The target is a MarR family transcription regulator.

Target sequence: MTKTTDLSELPPSAKYVYHVLANEDDGQLTRSELIEETDLPERTIDEALDTLKNRDYVLTSRKSGDLRQVVCSIRDHPDT

Starting nanobody (numbered sequentially, like the target): QVQLVESGGGLVQAGDSLRLSCAASGRTSSRFSMGWFRQALGKEREFVAVITSSGGSTYYTDSVKGRFTISRDNAKNTVYLQMNSLKPEDTAVYYCARLVILRVDSDGIDIVVDYWGQGTQVTVSS

Modelled complex:
């Protein structure tokens, strides 16, 4: 079966954040790692994540062993 | 931003060949997997062919296997679709797509697209 997801209508920052997550082996990074990797302002990252979460493309959760950290994951990634 | 521009479409007879080109502008599209999709009148857009960023792997929908060949020239930021033995059923608008994800497993193919081209019409008359 072929499944196609279309990001073309998303703002550029949301596409970029999705792309950065997609390049990770397990499809996830902490929020802090996202900020470091993208070099985007914190508010821009949060807005992008909100956009992606509202579309069910990304999930966020607290990191096991350190609840201050937020893990951002591509939804339905095979290694997540 | 990225722009994808398709060319090479037209009106041909069944059995003819056409070669579509997709020129990518903007940064680093050579790092991405690319694909061709098509949309016939009254139907949903469907996957036709995909190629990995290196060009090392290609995948096709069943109805075009053996007739269509996807290729790329990363120096020119261009992706091609060679379409041989065209049939009236191949009539559609053909879209180039840049893929953020291309995953292939035993259950199927997962594709995530972040940019589409404007499309080029291919019409195959009997």
């Amino acid at each position: 079966m072929t499944k196609t997801t279309d990001l073309s209508e998303l703002p550029p920052s949301a596409k970029y954040v999705y792309h950065v997550l997609a390049n990770e082996d397990d499809g996830q990074l902490t929020r802090s790692e996202l900020i470091e990797e993208t070099d985007l302002p914190e508010r821009t990252i949060d807005e992008a994540l909100d956009t992606l979460k509202n579309r069910d493309y990304v999930l966020t959760s607290r990191k096991s062993g350190d609840l201050r950290q937020v893990v951002c994951s591509i939804r339905d990634h095979p290694d997540t | 931003q990225v722009q994808l521009v398709e060319s090479g479409g037209g009106l041909v007879q069944a059995g003819d060949s056409l070669r579509l080109s997709c020129a990518a502008s903007g940064r680093t599209s050579s790092r991405f997997s690319m694909g061709w999709f098509r949309q016939a009148l009254g139907k949903e857009r469907e996957f036709v062919a995909v190629i990995t960023s290196s060009g090392g792997s290609t995948y096709y929908t069943d109805s075009v296997k053996g007739r269509f060949t996807i290729s790329r020239d990363n120096a020119k930021n261009t992706v091609y679709l060679q379409m041989n033995s065209l049939k009236p059923e191949d009539t559609a608008v053909y879209y180039c797509a840049r893929l953020v994800i291309l995953r292939v497993d035993s259950d199927g193919i997962d594709i995530v697209v972040d940019y589409w081209g404007q499309g080029t019409q291919v019409t195959v008359s009997s």

All structures and gains or losses in binding described here are computed predictions, not measurements.

## Trial 1: position 115

Predicted affinity for the Tyr115→Lys variant goes down. In the starting design, this CDR3 tyrosine rests against target Lys15, while the variant cannot be placed reliably. Trading a ring that can cover lysine's hydrocarbon stem for a second positive charge is a plausible cause. Tyr115 stays.

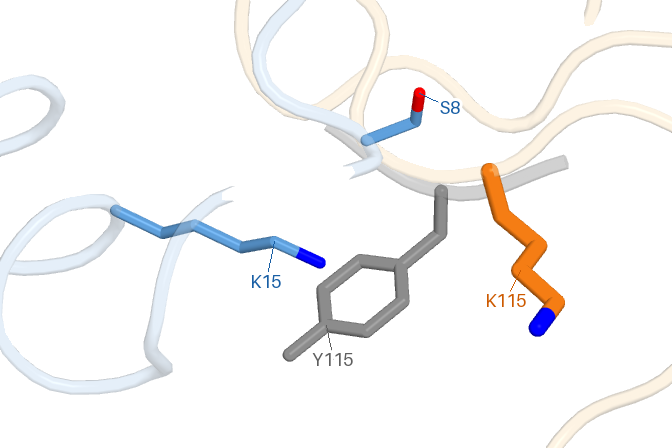
Tyr115→Lys near target Ser8 and Lys15, with the old side chain in gray, the new one in orange and target residues in blue. Only one of the repeated predictions is pictured each time, with dashes for its possible hydrogen bonds; the description keeps to bonds found in a majority of the models.

## Trial 2: positions 103, 109 and 114

The binder bearing Arg103→His + Ile109→Lys + Asp114→Ala is predicted to stick less well than the parent sequence. Originally, Arg103 lies against target Pro78, Ile109 forms backbone-to-backbone hydrogen bonds with target Met1 and Lys3, and Asp114 has a backbone hydrogen bond to target Lys15. The variant has no dependable binding geometry, and these three CDR3 changes cannot be judged separately. None is kept.

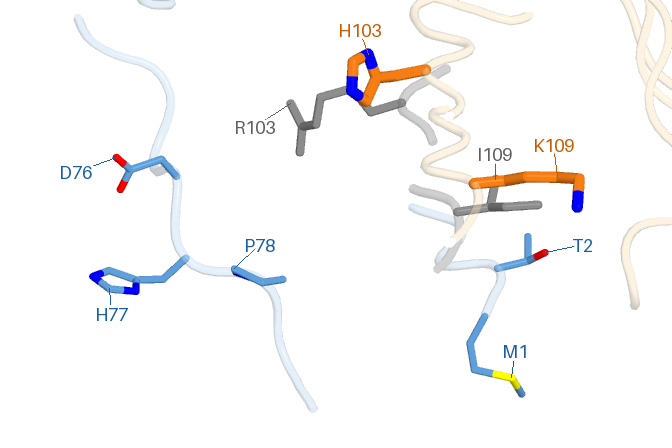
Ile109→Lys and Arg103→His with target Met1, Thr2, His77 and Pro78.

## Trial 3: positions 103, 109 and 111

The Arg103→Tyr + Ile109→Asn + Ile111→Thr combination seems to hurt predicted binding. Binder Ile111 normally pairs its backbone with target Lys3 and Thr5 and touches Thr4, continuing the strand pairing at Ile109. Making both isoleucines polar may weaken that strand, but the variant's placement is uncertain and losing Arg103 could also matter. The set is dropped.

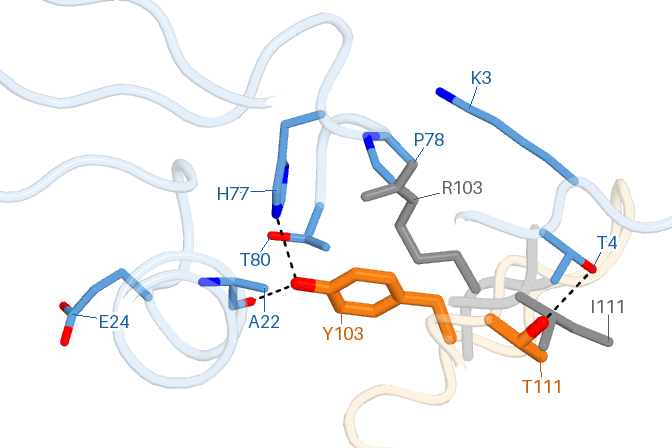
Ile111→Thr and Arg103→Tyr with target Lys3, Thr4, His77 and Pro78.

## Trial 4: position 32

Predicted affinity for the Phe32→Ile variant goes up. The CDR1 phenylalanine sits against His19 on a target helix, whereas isoleucine only grazes it. Reduced contact does not explain the gain, though it suggests the ring is dispensable here. This variant becomes the parent sequence.

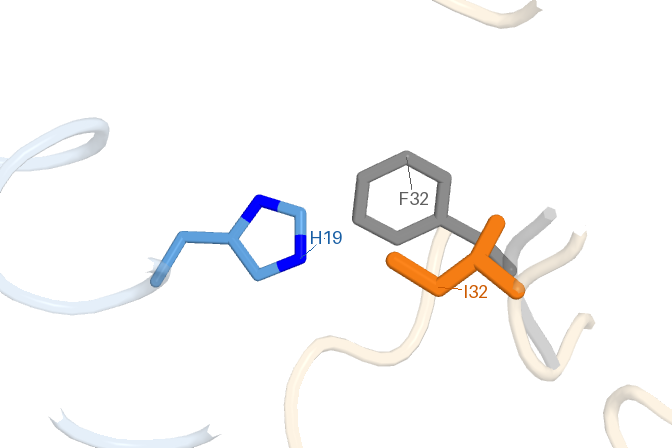
Phe32→Ile beside target His19.

## Trial 5: position 112

The binder bearing Val112→Pro is expected to stick far less well than the parent sequence. The CDR3 valine nestles against target Thr5, Leu7 and Tyr18, between two binder residues whose backbones pair with the target. The proline variant has no trustworthy placement. Proline lacks an amide hydrogen and restricts the backbone, so it probably distorts this strand. Val112 stays.

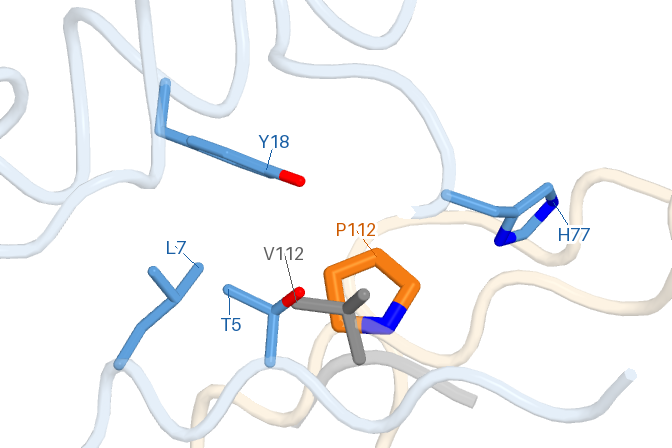
Val112→Pro with target Thr5, Leu7 and Tyr18.

## Trial 6: position 99

The Leu99→Val change seems to hurt predicted binding badly. Binder Leu99 makes no consistent contact with the target, yet the variant cannot be positioned with confidence. Leucine may support the shape of CDR3 from within, but the contacts offer no explanation. It is retained.

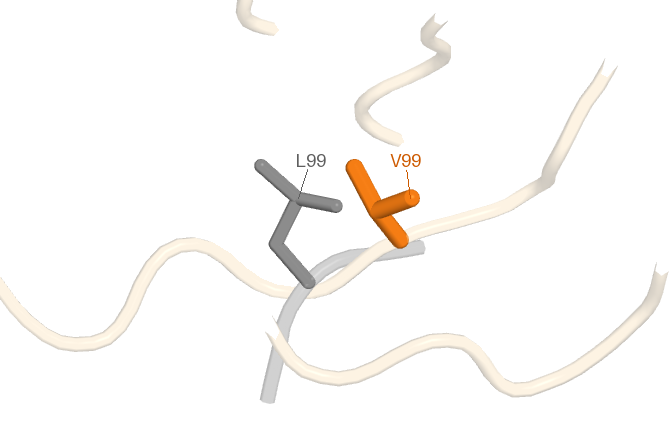
Leu99→Val, with no target residue close enough to be drawn.

## Trial 7: positions 28, 107 and 112

Predicted affinity for the Thr28→Trp + Asp107→Asn + Val112→Phe variant drops sharply. In the parent sequence, Thr28 in CDR1 has no lasting target contact, Asp107 pairs its backbone with target Met1, and Val112 meets target Thr5, Leu7 and Tyr18. No reliable complex emerges. Crowding at 112 is one possibility, although this trial cannot isolate it. All three changes are discarded.

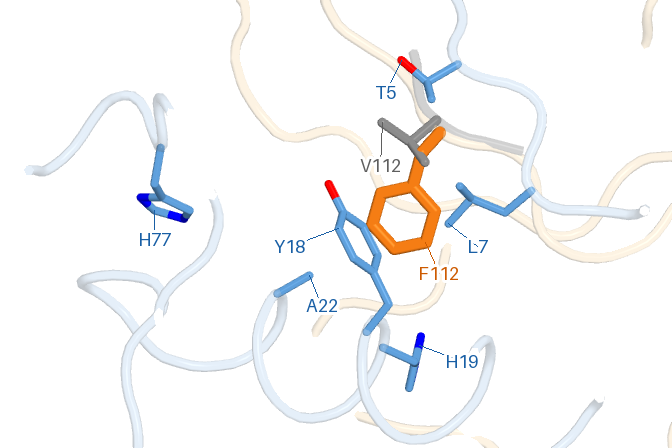
Val112→Phe with target Thr5, Leu7 and Tyr18.

## Trial 8: positions 27, 109 and 114

The binder bearing Arg27→Met + Ile109→Ala + Asp114→His is predicted to stick much less well than the parent sequence. Methionine gives up the contact between CDR1 Arg27 and target Tyr16. Ala109 keeps the backbone bonds to target Met1 and Lys3, and His114 still touches and hydrogen-bonds to target Lys15.

The binder also shifts: Val100 and Ile101 leave target Tyr18, Ile111 moves from target Thr4 to Thr2, and Trp116 gains a hydrogen bond to target Ser8. Preserving the backbone bonds is apparently not enough, and the set is dropped.

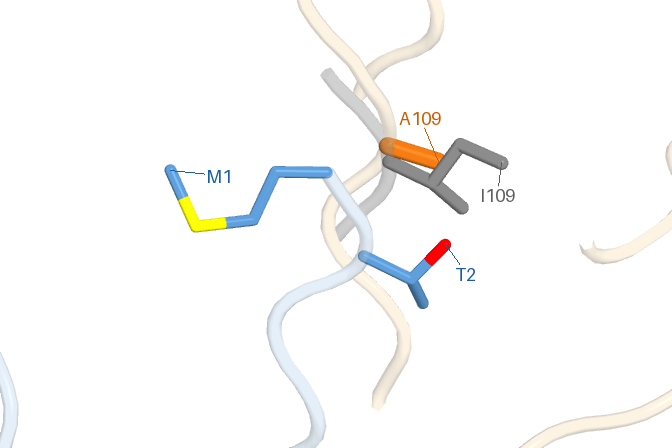
Ile109→Ala near target Met1 and Thr2, with the old binder laid onto the new pose.

## Trial 9: position 112

The Val112→Phe change alone seems to do severe harm to predicted binding. Valine's fit against target Thr5, Leu7 and Tyr18 gives way to an uncertain binding arrangement, suggesting that the site favors a compact, strand-forming residue. This change could have accounted for the loss in trial 7 by itself. Valine stays.

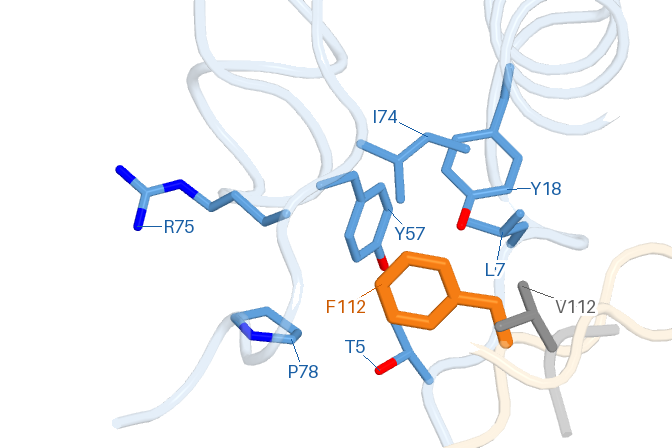
Val112→Phe with target Thr5, Leu7, Tyr18 and Ile74.

## Trial 10: position 109

Predicted affinity for the Ile109→Asp variant falls steeply. Isoleucine pairs with target Met1 and Lys3 through its backbone, but the aspartate variant cannot be placed dependably. Aspartate is charged and a poor strand former, either of which could undermine the pairing. It is not kept.

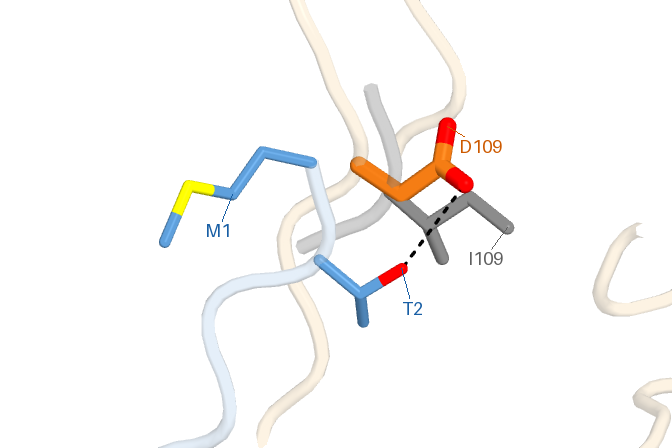
Ile109→Asp near target Met1 and Thr2.

## Trial 11: position 111

The binder bearing Ile111→Leu is expected to stick less well than the parent sequence. The backbone bonds to target Lys3 and Thr5 survive, but the contact with Thr4 goes. Binder Val100 and Ile101 also lose target Tyr18, while Arg103 gains target Pro78. Isoleucine's branch next to the backbone may seat this part of the strand better, and Ile111 stays.

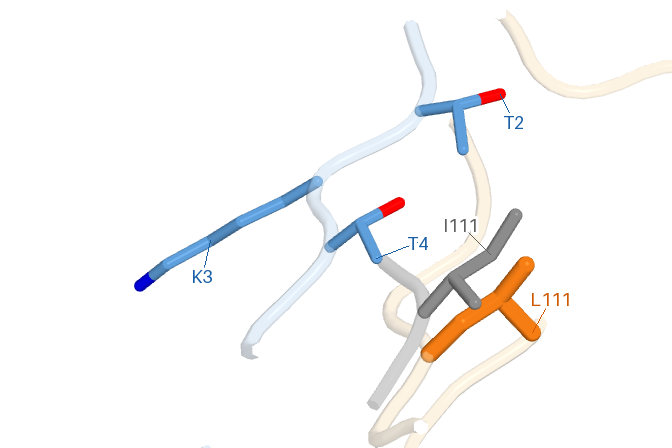
Ile111→Leu with target Thr2, Lys3 and Thr4.

## Trial 12: position 109

The Ile109→Tyr change seems to hurt predicted binding. Tyrosine keeps the backbone bonds to target Met1 and Lys3 and adds a contact with Thr2, but binder Ile111 loses target Thr4. The bulky ring may gain its contact at the expense of the neighboring fit. It is not carried forward.

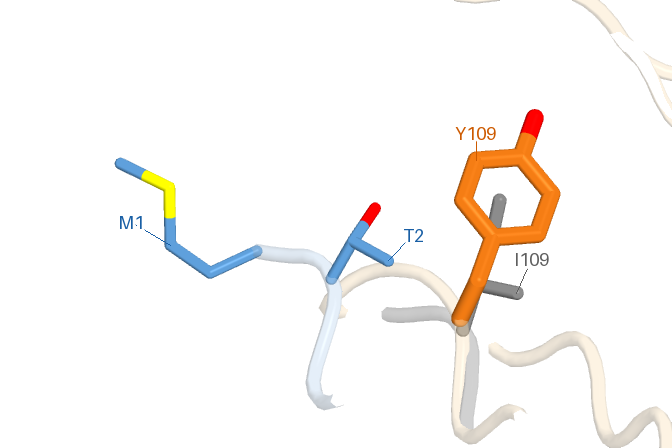
Ile109→Tyr beside target Met1 and Thr2.

## Trial 13: position 109

Predicted affinity for the Ile109→Val variant goes down. Both residues make the same backbone bonds to target Met1 and Lys3, so the contacts do not account for the loss. Valine favors strands but is one carbon smaller and may bury less surface. The parent sequence is unchanged.

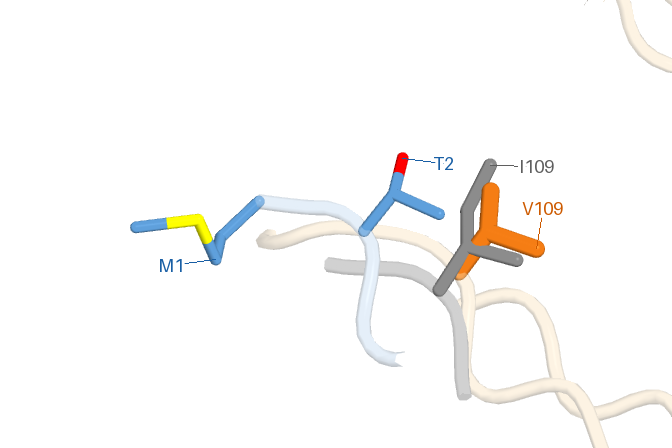
Ile109→Val beside target Met1 and Thr2.

## Trial 14: positions 32, 103 and 114

The binder bearing Ile32→Phe + Arg103→Pro + Asp114→Phe is predicted to stick better than the parent sequence. Asp114 contacted only target Lys15, whereas Phe114 keeps that backbone hydrogen bond and lies against target Leu7, Lys15, Tyr18 and His19. Pro103 meets target His77 and Pro78, where arginine had no consistent contact in this parent sequence. The restored Phe32 again rests on target His19.

Elsewhere, binder Arg31 gains target Asn23, Val100 and Ile101 lose target Tyr18, and Val100 also loses His19. An aromatic ring plausibly suits the largely nonpolar and aromatic surface around 114, but no single change can take the credit. All three enter the new parent sequence.

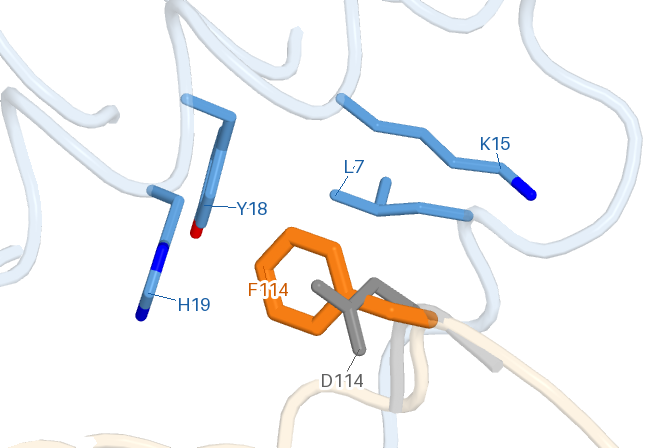
Asp114→Phe among target Leu7, Lys15, Tyr18 and His19.

## Trial 15: position 112

The Val112→Phe change seems to hurt predicted binding greatly in this background too. This time the ring is modelled against valine's own partners, target Thr5, Leu7 and Tyr18. Binder Val100 gains target Ala22, and Asp110 loses target Lys3. These small differences hardly explain so large a loss, though the extra bulk may strain the strand. Val112 stays.

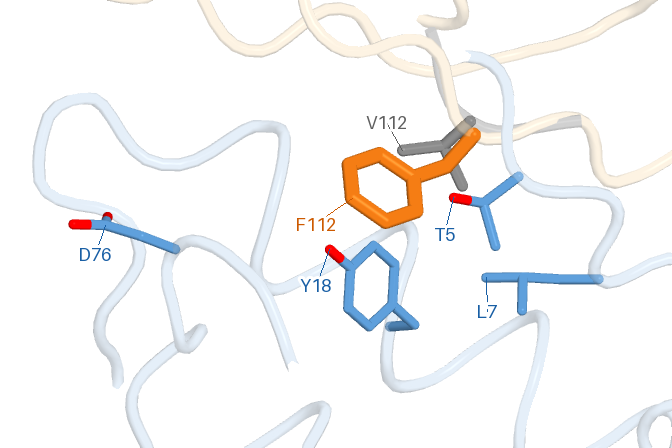
Val112→Phe beside target Thr5, Leu7 and Tyr18.

## Trial 16: positions 28, 108 and 112

Predicted affinity for the Thr28→Trp + Gly108→Thr + Val112→Phe variant is far lower. Trp28 adds contact and a hydrogen bond with target Tyr16. Thr108 lies against target Met1 and bonds to its backbone, where glycine only brushed it. Phe112 keeps target Thr5 and Leu7 but loses Tyr18.

Among other rearrangements, binder Ile109 loses its backbone bond to target Met1, and Phe114 leaves target His19. The new contacts fail to rescue a design carrying Phe112, so their own value is unknown. None of the changes is kept.

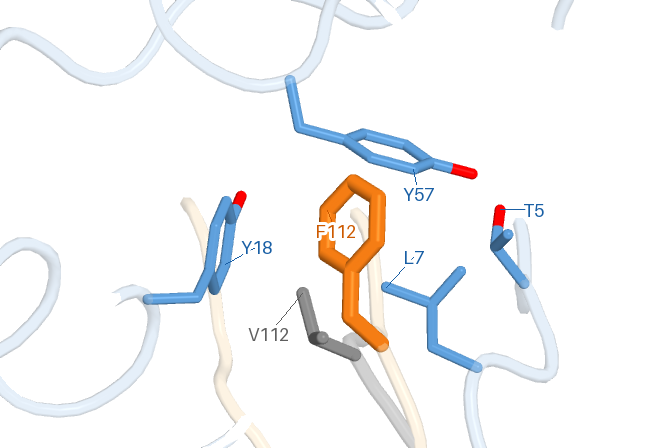
Val112→Phe with target Thr5, Leu7, Tyr18 and Tyr57.

## Trial 17: position 113

The binder bearing Val113→Arg is expected to stick far less well than the parent sequence. Valine pairs its backbone with target Thr5 and Leu7, while the arginine variant's placement is unreliable. A long, charged side chain may fit poorly at this end of the strand, near target Lys15. Val113 stays.

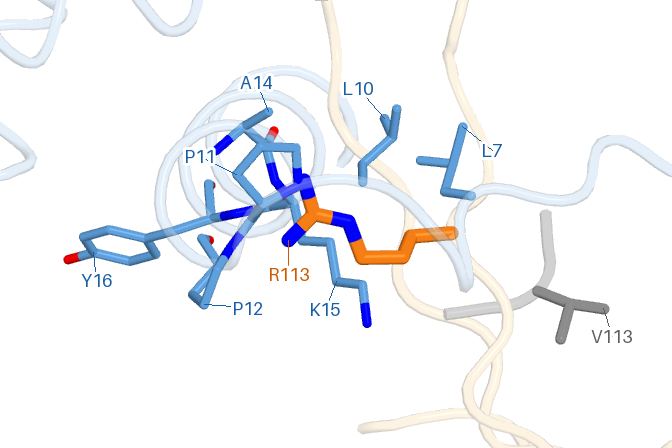
Val113→Arg near target Leu7, Leu10 and Lys15, with the variant laid onto the earlier design's pose.

## Trial 18: position 109

The Ile109→Leu change seems to help predicted binding. In the current parent sequence, isoleucine touches target Thr2 and pairs with the backbone of Met1 and Lys3, and leucine does the same. The contacts leave the gain unexplained, but leucine's different branching may fit better at the same size. The change is kept.

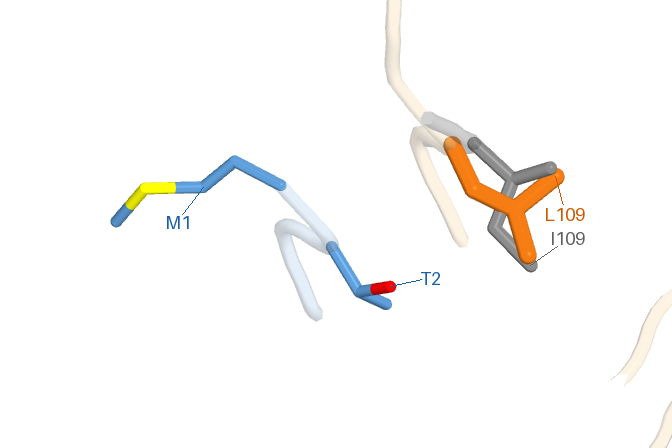
Ile109→Leu beside target Met1 and Thr2.

## What the predictions favor

The best design overall carries Arg103→Pro + Ile109→Leu + Asp114→Phe, with Phe32 back as it began. Its interface is modelled with confidence, and it is predicted to bind far better than the starting nanobody.

Final sequence: QVQLVESGGGLVQAGDSLRLSCAASGRTSSRFSMGWFRQALGKEREFVAVITSSGGSTYYTDSVKGRFTISRDNAKNTVYLQMNSLKPEDTAVYYCARLVILPVDSDGLDIVVFYWGQGTQVTVSS

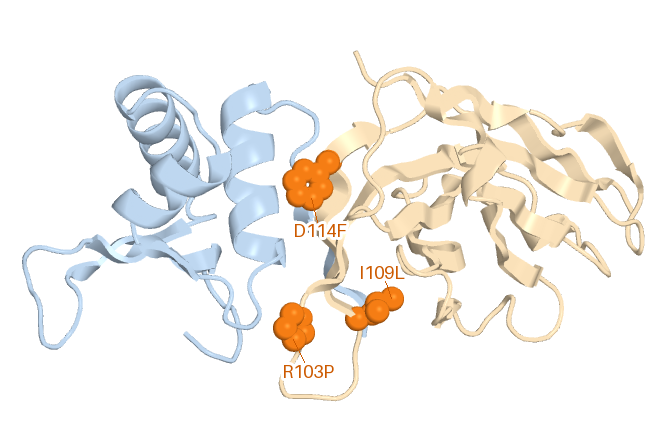
The final complex, with the target in pale blue, the binder in pale orange and side chains that differ from the start as orange spheres.

The predictions favor a CDR3 strand that pairs with the target's N-terminal segment, with binder positions 109, 111 and 113 hydrogen-bonding to the backbone of target Met1, Lys3, Thr5 and Leu7. The preferred side chains are aliphatic and closely sized: leucine at 109, isoleucine at 111, and valine at 112 and 113. Framework Phe47, Phe37 and Trp116 flank this pairing, meeting target Thr2, Thr4 and Asp6 respectively.

Against the target helix, the favored design uses rings: Phe114 among target Leu7, Lys15, Tyr18 and His19, Tyr115 on Lys15, and Phe32 on His19, although isoleucine was preferred at 32 in the starting background. Binder Pro103 covers target His77 and Pro78. The support for Pro103 and Phe114 comes only from a combined change.

The predictions argue against proline or phenylalanine at binder position 112, arginine at 113, lysine at 115, leucine at 111, and aspartate, tyrosine or valine at 109. They also favor keeping Leu99, even though it makes no consistent contact with the target.